The target was a mixed lineage kinase domain-containing protein from Mycenaceae.

Target sequence: MPSRMHRISSTRITSDALAATKLTLKAVQASTDAFPPLKSAVSAVIVVLEMSEKVKSNKKECKRIAERSDQLVRDILRQTKDFDVALPAEVEESVDQIEKLFEEIKEFFKGLKEENFWKRLARQDRNKSQVEEYRRLLDEAMWHFDHNLDLSIHRLHVESAAADQKRHAAVLAVSRMSESERVLLTQIRADVHMGKQHWGGFFFF

Starting nanobody (both chains numbered sequentially): QVQLVESGGALVQPGGSLRLSCAASGFTTNDYIVRWYRQAPGKEREWVAGMNMLSGKISYEDSVKGRFTISRDDARNTVYLQMNSLKPEDTAVYYCNVRGKGKYWGQGTQVTVSS

Folding the sequences together gives this model.
Amino acid sequence: MPSRMHRISSTRITSDALAATKLTLKAVQASTDAFPPLKSAVSAVIVVLEMSEKVKSNKKECKRIAERSDQLVRDILRQTKDFDVALPAEVEESVDQIEKLFEEIKEFFKGLKEENFWKRLARQDRNKSQVEEYRRLLDEAMWHFDHNLDLSIHRLHVESAAADQKRHAAVLAVSRMSESERVLLTQIRADVHMGKQHWGGFFFF
Amino acid sequence: QVQLVESGGALVQPGGSLRLSCAASGFTTNDYIVRWYRQAPGKEREWVAGMNMLSGKISYEDSVKGRFTISRDDARNTVYLQMNSLKPEDTAVYYCNVRGKGKYWGQGTQVTVSS
């Protein structure tokens, strides 16, 4: 299943858009409240974006994977923005895998930038294959992230609904309450329910 | 090299108290989260409490709110979990976890609540 964030255009980022993109990522990097593994991932993507402008071999492929990495880290940030101390275990593992891939891409680009002319010529096919491997690994890791997040959101909604059903059953079991008391409990229950509709569960650990 | 050492696990009676310690060394920044997890026999490991060391934000799992308190001593690079009003269902191996760029686990410390 492709990421539901893939509806965002994949058109090439212009020079001005790239500068704006890096600025917004740097704001996340400086945040005190952002989840630390995501800040580490953002730091790696900033370097990947910067170095993709500077590689002399496989430039088109490197720019595409840098733009892909930027798109993916932004999708993850948007989908996890309300977490601060813990993610669901499977989601956190997916984030770990993606962070590791961004670090590997960063180190790969460092290697490409340092290659002399003769190494670039001799390694061109190998380097192209490696870039394509990273693209495939990123797509696979993102598919796992999306899948695990969807399952975690669904489980939280099911648990929240079960808790609400249990609360409603308890209210109904009190068969001798006055009409005034029942109205008050209904208002309290409605207030709690309205609080849960703000994309429910992400604020509860 | 990051190292985590947990201590403070013991056998206590219901209603008793314990303080767990997680001493951490080898960190170069405070941009990380210290978390406590526990694993009861035959159950999966579950999150208990956490503190973001940069922002100071603290969160607790619902079943321990009001009974457990997480705190820190920066001079000793140690995070504490004060556990009050202990119940038999709190019996578990408690693990310190540090989550920043990397992820690190301690060896665990046994807490047993039994009469």

All structures and binding effects here are model predictions, and experiments might show otherwise.

## Variant 1

Tyr32Arg and Ile33Val in CDR1 accompanied Arg99Trp in CDR3. Tyr32 had grazed target Pro36, Ile33 had rested on Phe35, Pro36 and Val85, and Arg99 had touched Pro37 and formed salt bridges with Glu92 and Asp96.

The swaps were predicted to stabilize the complex greatly, making this the parent sequence. Arg32 and Val33 kept their predecessors' contacts, while Trp99 lay against target Phe35, Pro37, Leu87, Glu92, Val95 and Asp96. Covering this largely nonpolar patch plausibly outweighed the lost salt bridges, including binder Lys101's to target Glu103, though no swap was tested alone.

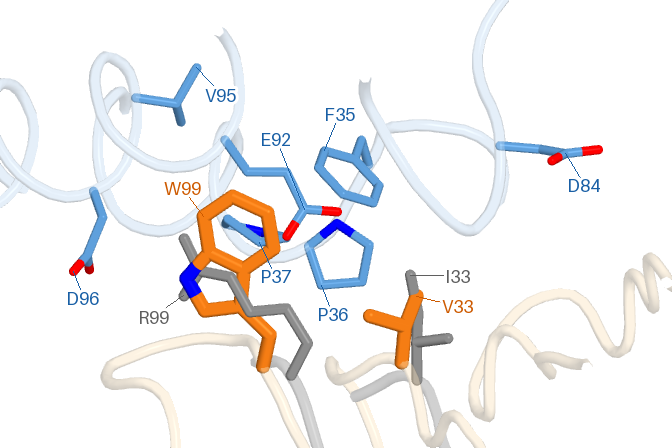
Arg99Trp and Ile33Val near target Phe35, Pro37 and Val95, with old side chains gray, new ones orange and target residues blue. Each close-up shows one of several predicted models, with close polar atoms joined by dashes; only those that persist from model to model count as bonds in the text.

## Variant 2

Ser55Arg and Ser59Leu changed CDR2, where Ser55 had brushed target Thr32 and Asp33 and Ser59 had hydrogen-bonded to Asp84.

A much weaker binder was expected. Arg55 reached target Ala34 and paired with Asp84, and Leu59 met Val85, but binder Val33 lost Phe35 and framework Trp47 lost Val85. The larger side chains may have displaced existing packing.

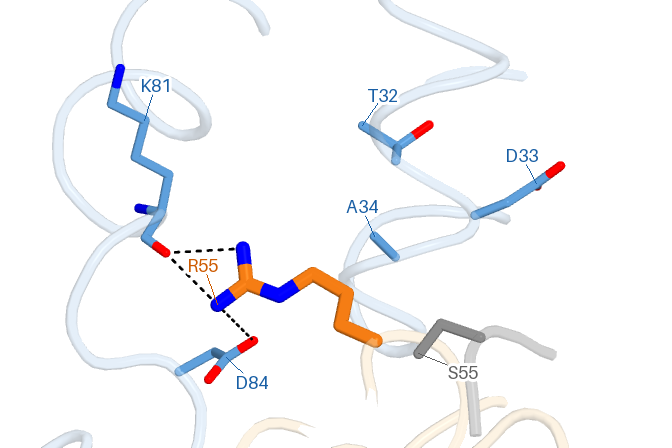
Ser55Arg near target Asp33, Ala34 and Asp84.

## Variant 3

Gly50Arg, Lys57Gly and Ser59Ala all fell in CDR2. Gly50 had skimmed target Val85, while Lys57 and Ser59 had both contacted Asp84.

Together they were predicted to destabilize the complex severely, and no reliable pose emerged. Arginine may have crowded Val85 just as two polar partners of Asp84 disappeared.

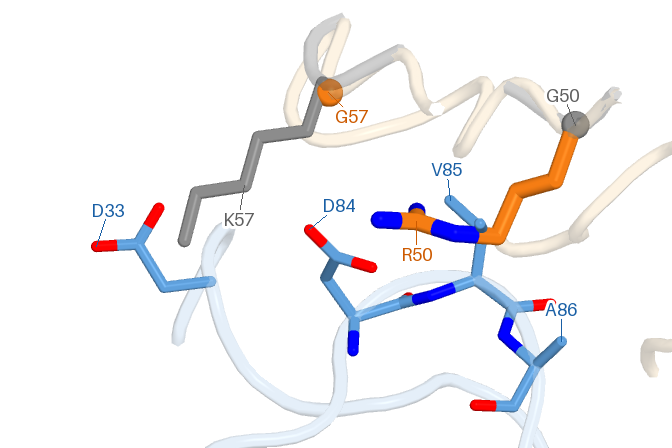
Gly50Arg and Lys57Gly near target Asp84 and Val85, overlaid on the parent pose.

## Variant 4

Arg32Phe replaced a light contact with target Pro36, and Ser59Met a hydrogen bond to Asp84.

This variant was expected to be a weaker binder. Phe32 still only grazed Pro36 and Met59 met Val85, but the pose shifted. Binder Trp47 and Arg35 lost their hold on target Val85, and Asp31 its packing on Lys39. As with leucine, bulk at 59 may have displaced Trp47.

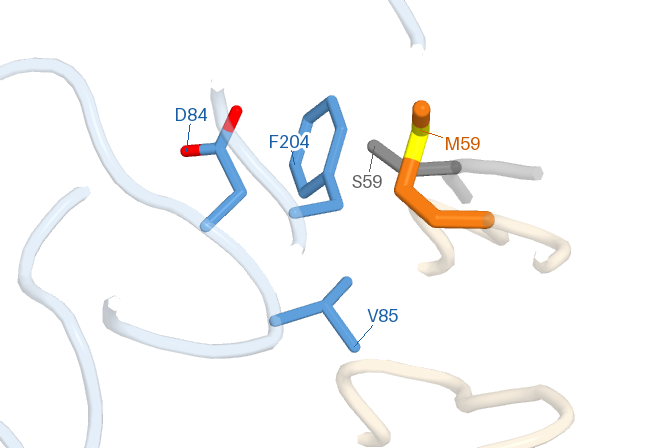
Ser59Met beside target Asp84 and Val85.

## Variant 5

Val33Leu and Gly50Asn altered two neighbors of target Val85; Val33 had also rested on Phe35 and Pro36.

The pair was predicted to destabilize the complex strongly, leaving the pose uncertain. Isoleucine had fitted at 33, so leucine's different branching or the added side chain at 50 may have interfered.

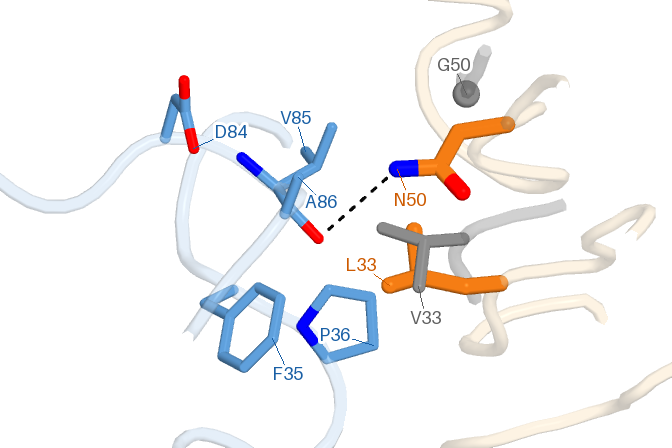
Val33Leu and Gly50Asn near target Phe35, Pro36 and Val85.

## Variant 6

Gly50Glu and Gly100Asp put acids where glycines had lightly touched the target, the first at Val85 and the second, in CDR3, at Pro36, Pro37 and Ser40.

Binding was expected to be far weaker, with no dependable pose. Charged groups were probably hard to accommodate against these mostly nonpolar surfaces.

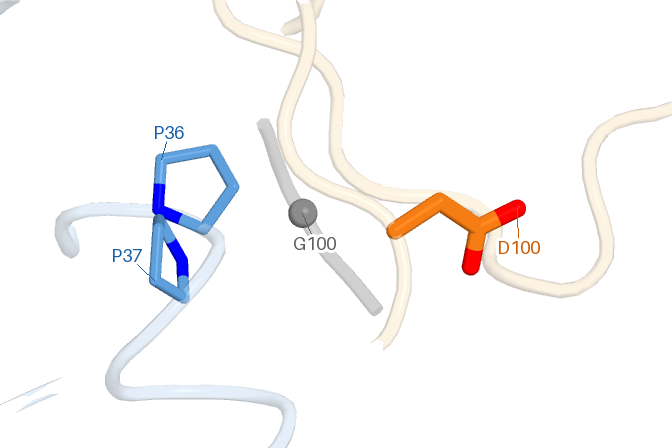
Gly100Asp beside target Pro36 and Pro37, overlaid on the parent pose.

## Variant 7

Ser55Asp and Ser59Tyr replaced the serines near target Thr32 and Asp33 and at Asp84, respectively.

The model predicted a greatly destabilized complex and could not place the binder confidently. Target aspartates may have repelled Asp55, and Tyr59 may have been too large.

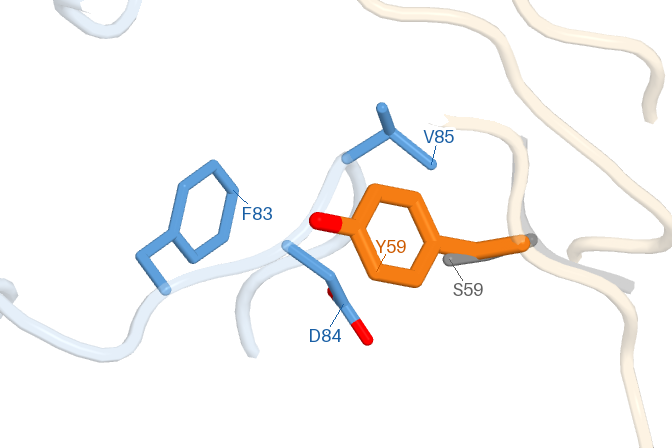
Ser59Tyr near target Phe83, Asp84 and Val85.

## Variant 8

Arg35Lys in CDR1 came with Ser55Leu. Arg35 had bonded to both the backbone of target Val85 and the Glu92 side chain; Ser55 had brushed Thr32 and Asp33.

The result was expected to be a much weaker binder. Lys35 kept the salt bridge but lost the backbone bond, and Leu55 touched target Asp33. Binder Asn52 and Ser59 gained contacts, but Asp31 lost target Lys39 and Trp47 lost Val85. Lysine probably could not span two partners as arginine's broad tip had.

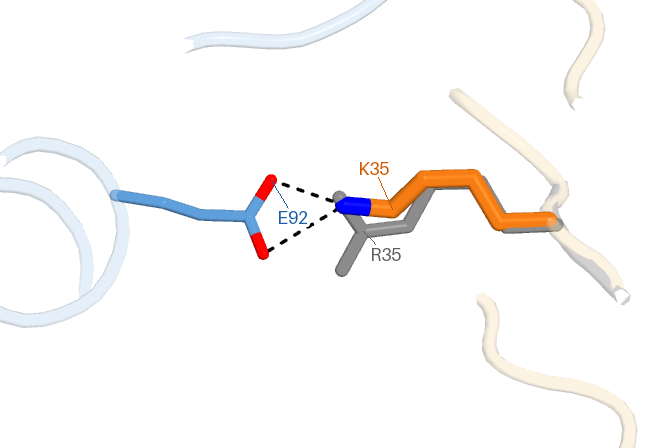
Arg35Lys near target Glu92, with the parent overlaid on the new pose.

## Variant 9

Gly100Val and Lys103His changed CDR3. Gly100 had skimmed target Pro36, Pro37 and Ser40, and Lys103 had formed a salt bridge with Glu92.

Marked destabilization was predicted, without a trustworthy pose. Valine may have crowded the prolines, while the shorter, mostly neutral histidine would pair poorly with Glu92.

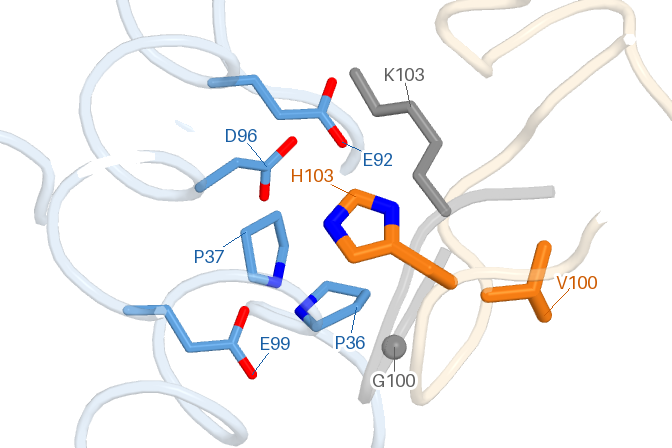
Lys103His and Gly100Val near target Glu92, Pro36 and Pro37.

## Variant 10

Leu54Lys in CDR2 accompanied Trp99Asn. Leu54 had leaned on target Thr32, and Trp99 had covered the patch around Phe35, Leu87 and Val95.

A far weaker binder was expected, and its placement was unresolved. Small, polar asparagine probably left that patch uncovered, though Lys54 may have contributed.

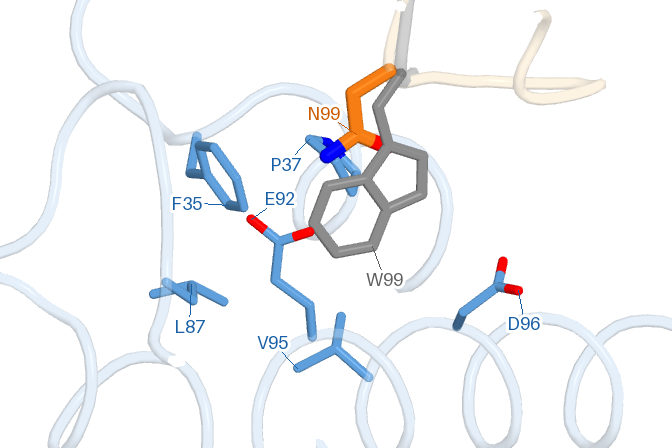
Trp99Asn near target Phe35, Leu87 and Val95, overlaid on the parent pose.

## Variant 11

Met53Ile changed a CDR2 residue with no stable target contact, and Lys103Arg changed a salt-bridge partner of target Glu92.

These swaps were predicted to stabilize the complex, and the variant became the parent sequence. Arg103 kept the bridge and also lay against target Asp96, while binder Tyr37 gained packing on Glu92 and Ser59 on Val85. Arginine's broader charged group likely suited this acidic helix. Ile53 still made no lasting contact, though an indirect effect remained possible.

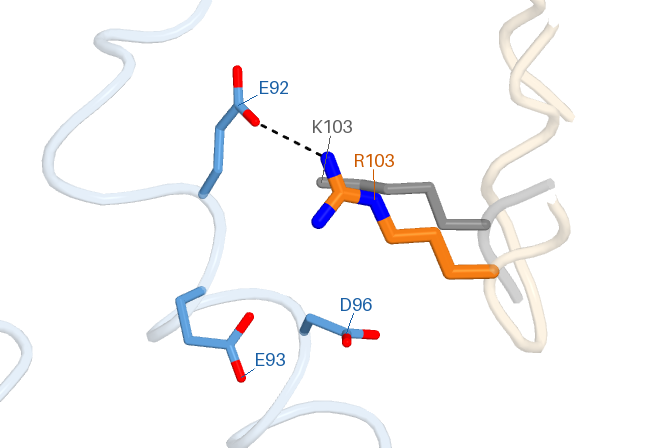
Lys103Arg near target Glu92, Glu93 and Asp96.

## Variant 12

Asp31Glu, Gly102Glu and Arg103Ser were combined. Asp31, in CDR1, had paired with target Lys39, Gly102 had grazed Glu99, and Arg103 had engaged Glu92 and Asp96.

The complex was predicted to be heavily destabilized, with no credible pose. Removing a positive charge and adding a negative one beside the acidic helix probably caused repulsion.

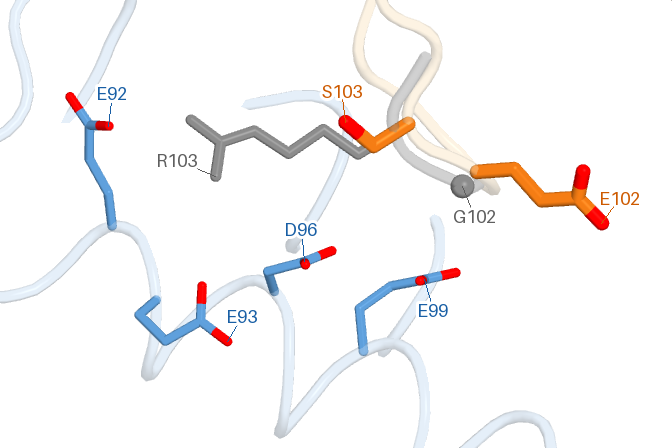
Arg103Ser and Gly102Glu near target Glu92, Asp96 and Glu99, overlaid on the parent pose.

## Variant 13

Gly50Lys, Leu54Trp and Gly100Ala enlarged residues that had sat, respectively, by target Val85, on Thr32, and near Pro36, Pro37, Ser40 and Glu99.

This was expected to be a much weaker binder, and the pose was uncertain. Crowding was plausible, since every variant replacing either glycine had fared badly.

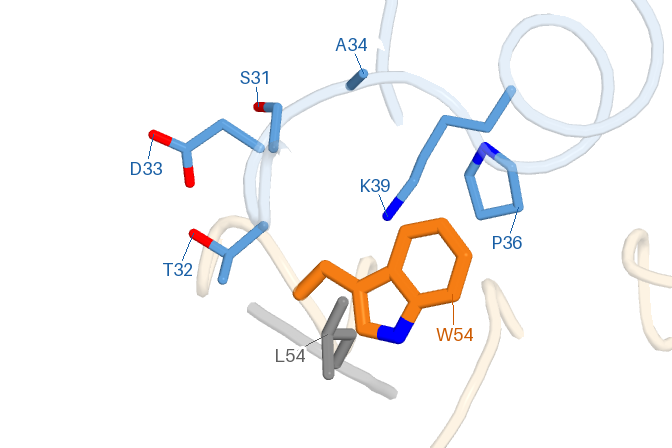
Leu54Trp near target Thr32, Asp33 and Pro36, overlaid on the parent pose.

## Variant 14

Leu54Ala, Trp99Ser and Arg103Lys trimmed the residues facing target Thr32, the Phe35 patch and Glu92, respectively.

The prediction was severe destabilization, with no settled pose. Lysine had served at 103 before, so lost packing at 99 or 54 was the likelier cause.

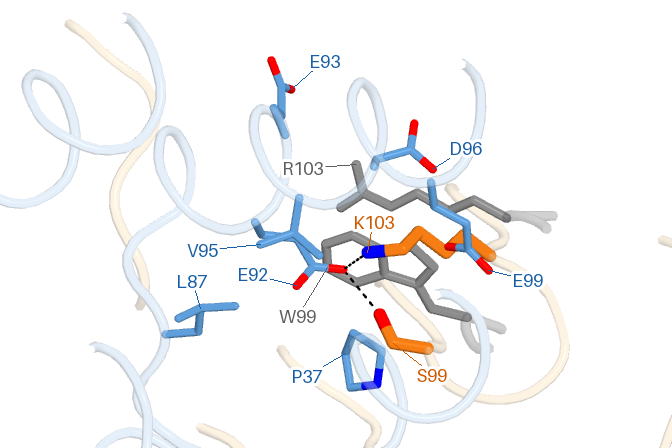
Trp99Ser and Arg103Lys near target Leu87, Glu92, Val95 and Asp96.

## Variant 15

Arg32Pro came with Asn52Glu in CDR2. Arg32 had grazed target Pro36, while Asn52 had rested on it and hydrogen-bonded to Asp84.

Far weaker binding was expected, and no confident placement was found. Glutamate would likely repel Asp84, and proline may have distorted CDR1.

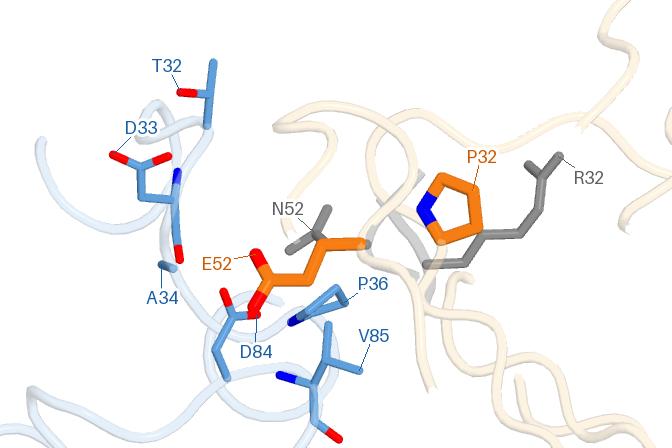
Asn52Glu and Arg32Pro near target Pro36 and Asp84, overlaid on the parent pose.

## Variant 16

Trp99Phe and Gly100Trp changed adjacent residues, one spanning the target's Phe35 patch and the other skimming Pro36 and Pro37.

They were predicted to destabilize the complex sharply, leaving no reliable pose. Phenylalanine would cover less surface, and tryptophan probably lacked room at 100.

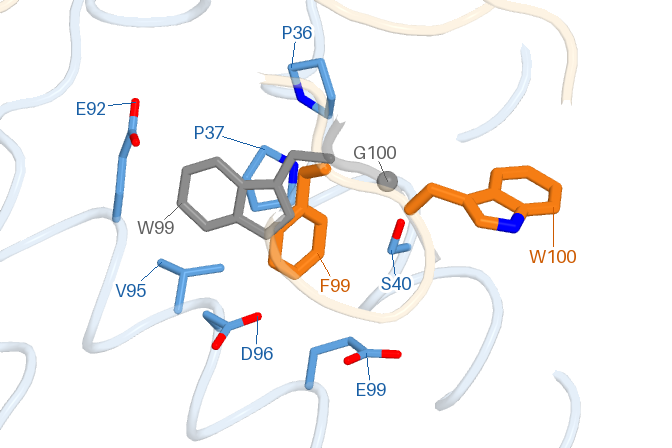
Trp99Phe and Gly100Trp near target Pro36, Pro37 and Val95.

## Variant 17

Val33Phe, Lys57Arg and Trp99Ala came together. Val33 and Trp99 had both touched target Phe35, and Lys57 had formed a salt bridge with Asp84.

The variant was expected to be a far weaker binder, with an unresolved pose. Arg57 preserved the charge, so crowding at 33 or a gap at 99 seemed more likely responsible.

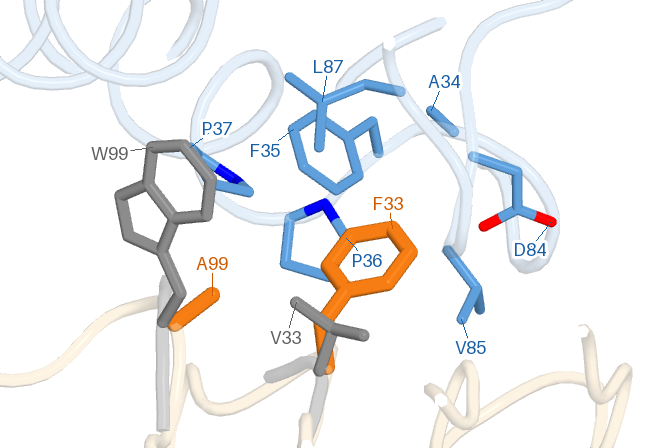
Trp99Ala and Val33Phe near target Phe35, Pro36 and Leu87, overlaid on the parent pose.

## Variant 18

Asp31Met, Arg32Tyr and Trp99Phe changed the residues paired with target Lys39, grazing Pro36 and covering the Phe35 patch, respectively.

Strong destabilization was predicted, again without a dependable pose. Tyrosine restored the starting residue, so losing Asp31's charge or shrinking the ring at 99 probably mattered more.

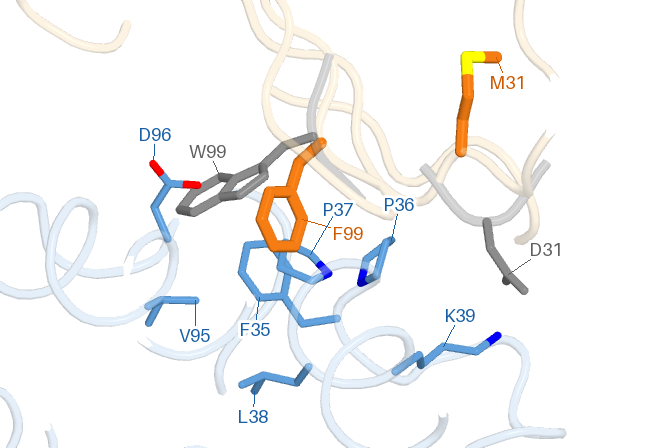
Trp99Phe and Asp31Met near target Phe35, Val95 and Lys39, overlaid on the parent pose.

## Final design and target preferences

Variant 11 was the best overall, carrying Tyr32Arg, Ile33Val, Met53Ile, Arg99Trp and Lys103Arg. It had a confidently modelled interface and was expected to be a much stronger binder than the starting nanobody.

Final sequence: QVQLVESGGALVQPGGSLRLSCAASGFTTNDRVVRWYRQAPGKEREWVAGMNILSGKISYEDSVKGRFTISRDDARNTVYLQMNSLKPEDTAVYYCNVWGKGRYWGQGTQVTVSS

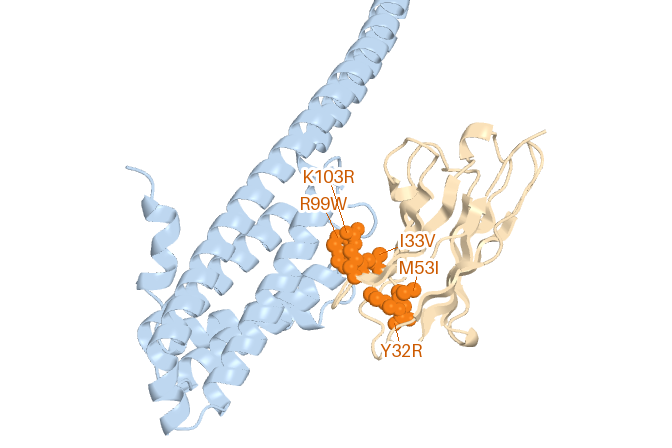
The final complex, with the target pale blue, the binder pale orange and side chains differing from the start as orange spheres.

Although swaps were never tested singly, the predictions favored a nonpolar core: binder Trp99 over target Phe35, Pro37, Leu87 and Val95, with compact Val33 and framework Trp47 on Val85, and Leu54 on Thr32. Around it they favored complementary polar groups: binder Arg35, Tyr37 and Arg103 at target Glu92, Asn52 and Lys57 at Asp84, and Asp31 at Lys39.

They disfavored shrinking binder Trp99, replacing Gly50 or Gly100, enlarging Ser55 or Ser59, and placing acids near target Asp84 or the acidic helix. New contacts did not pay off when existing packing around target Val85 was lost.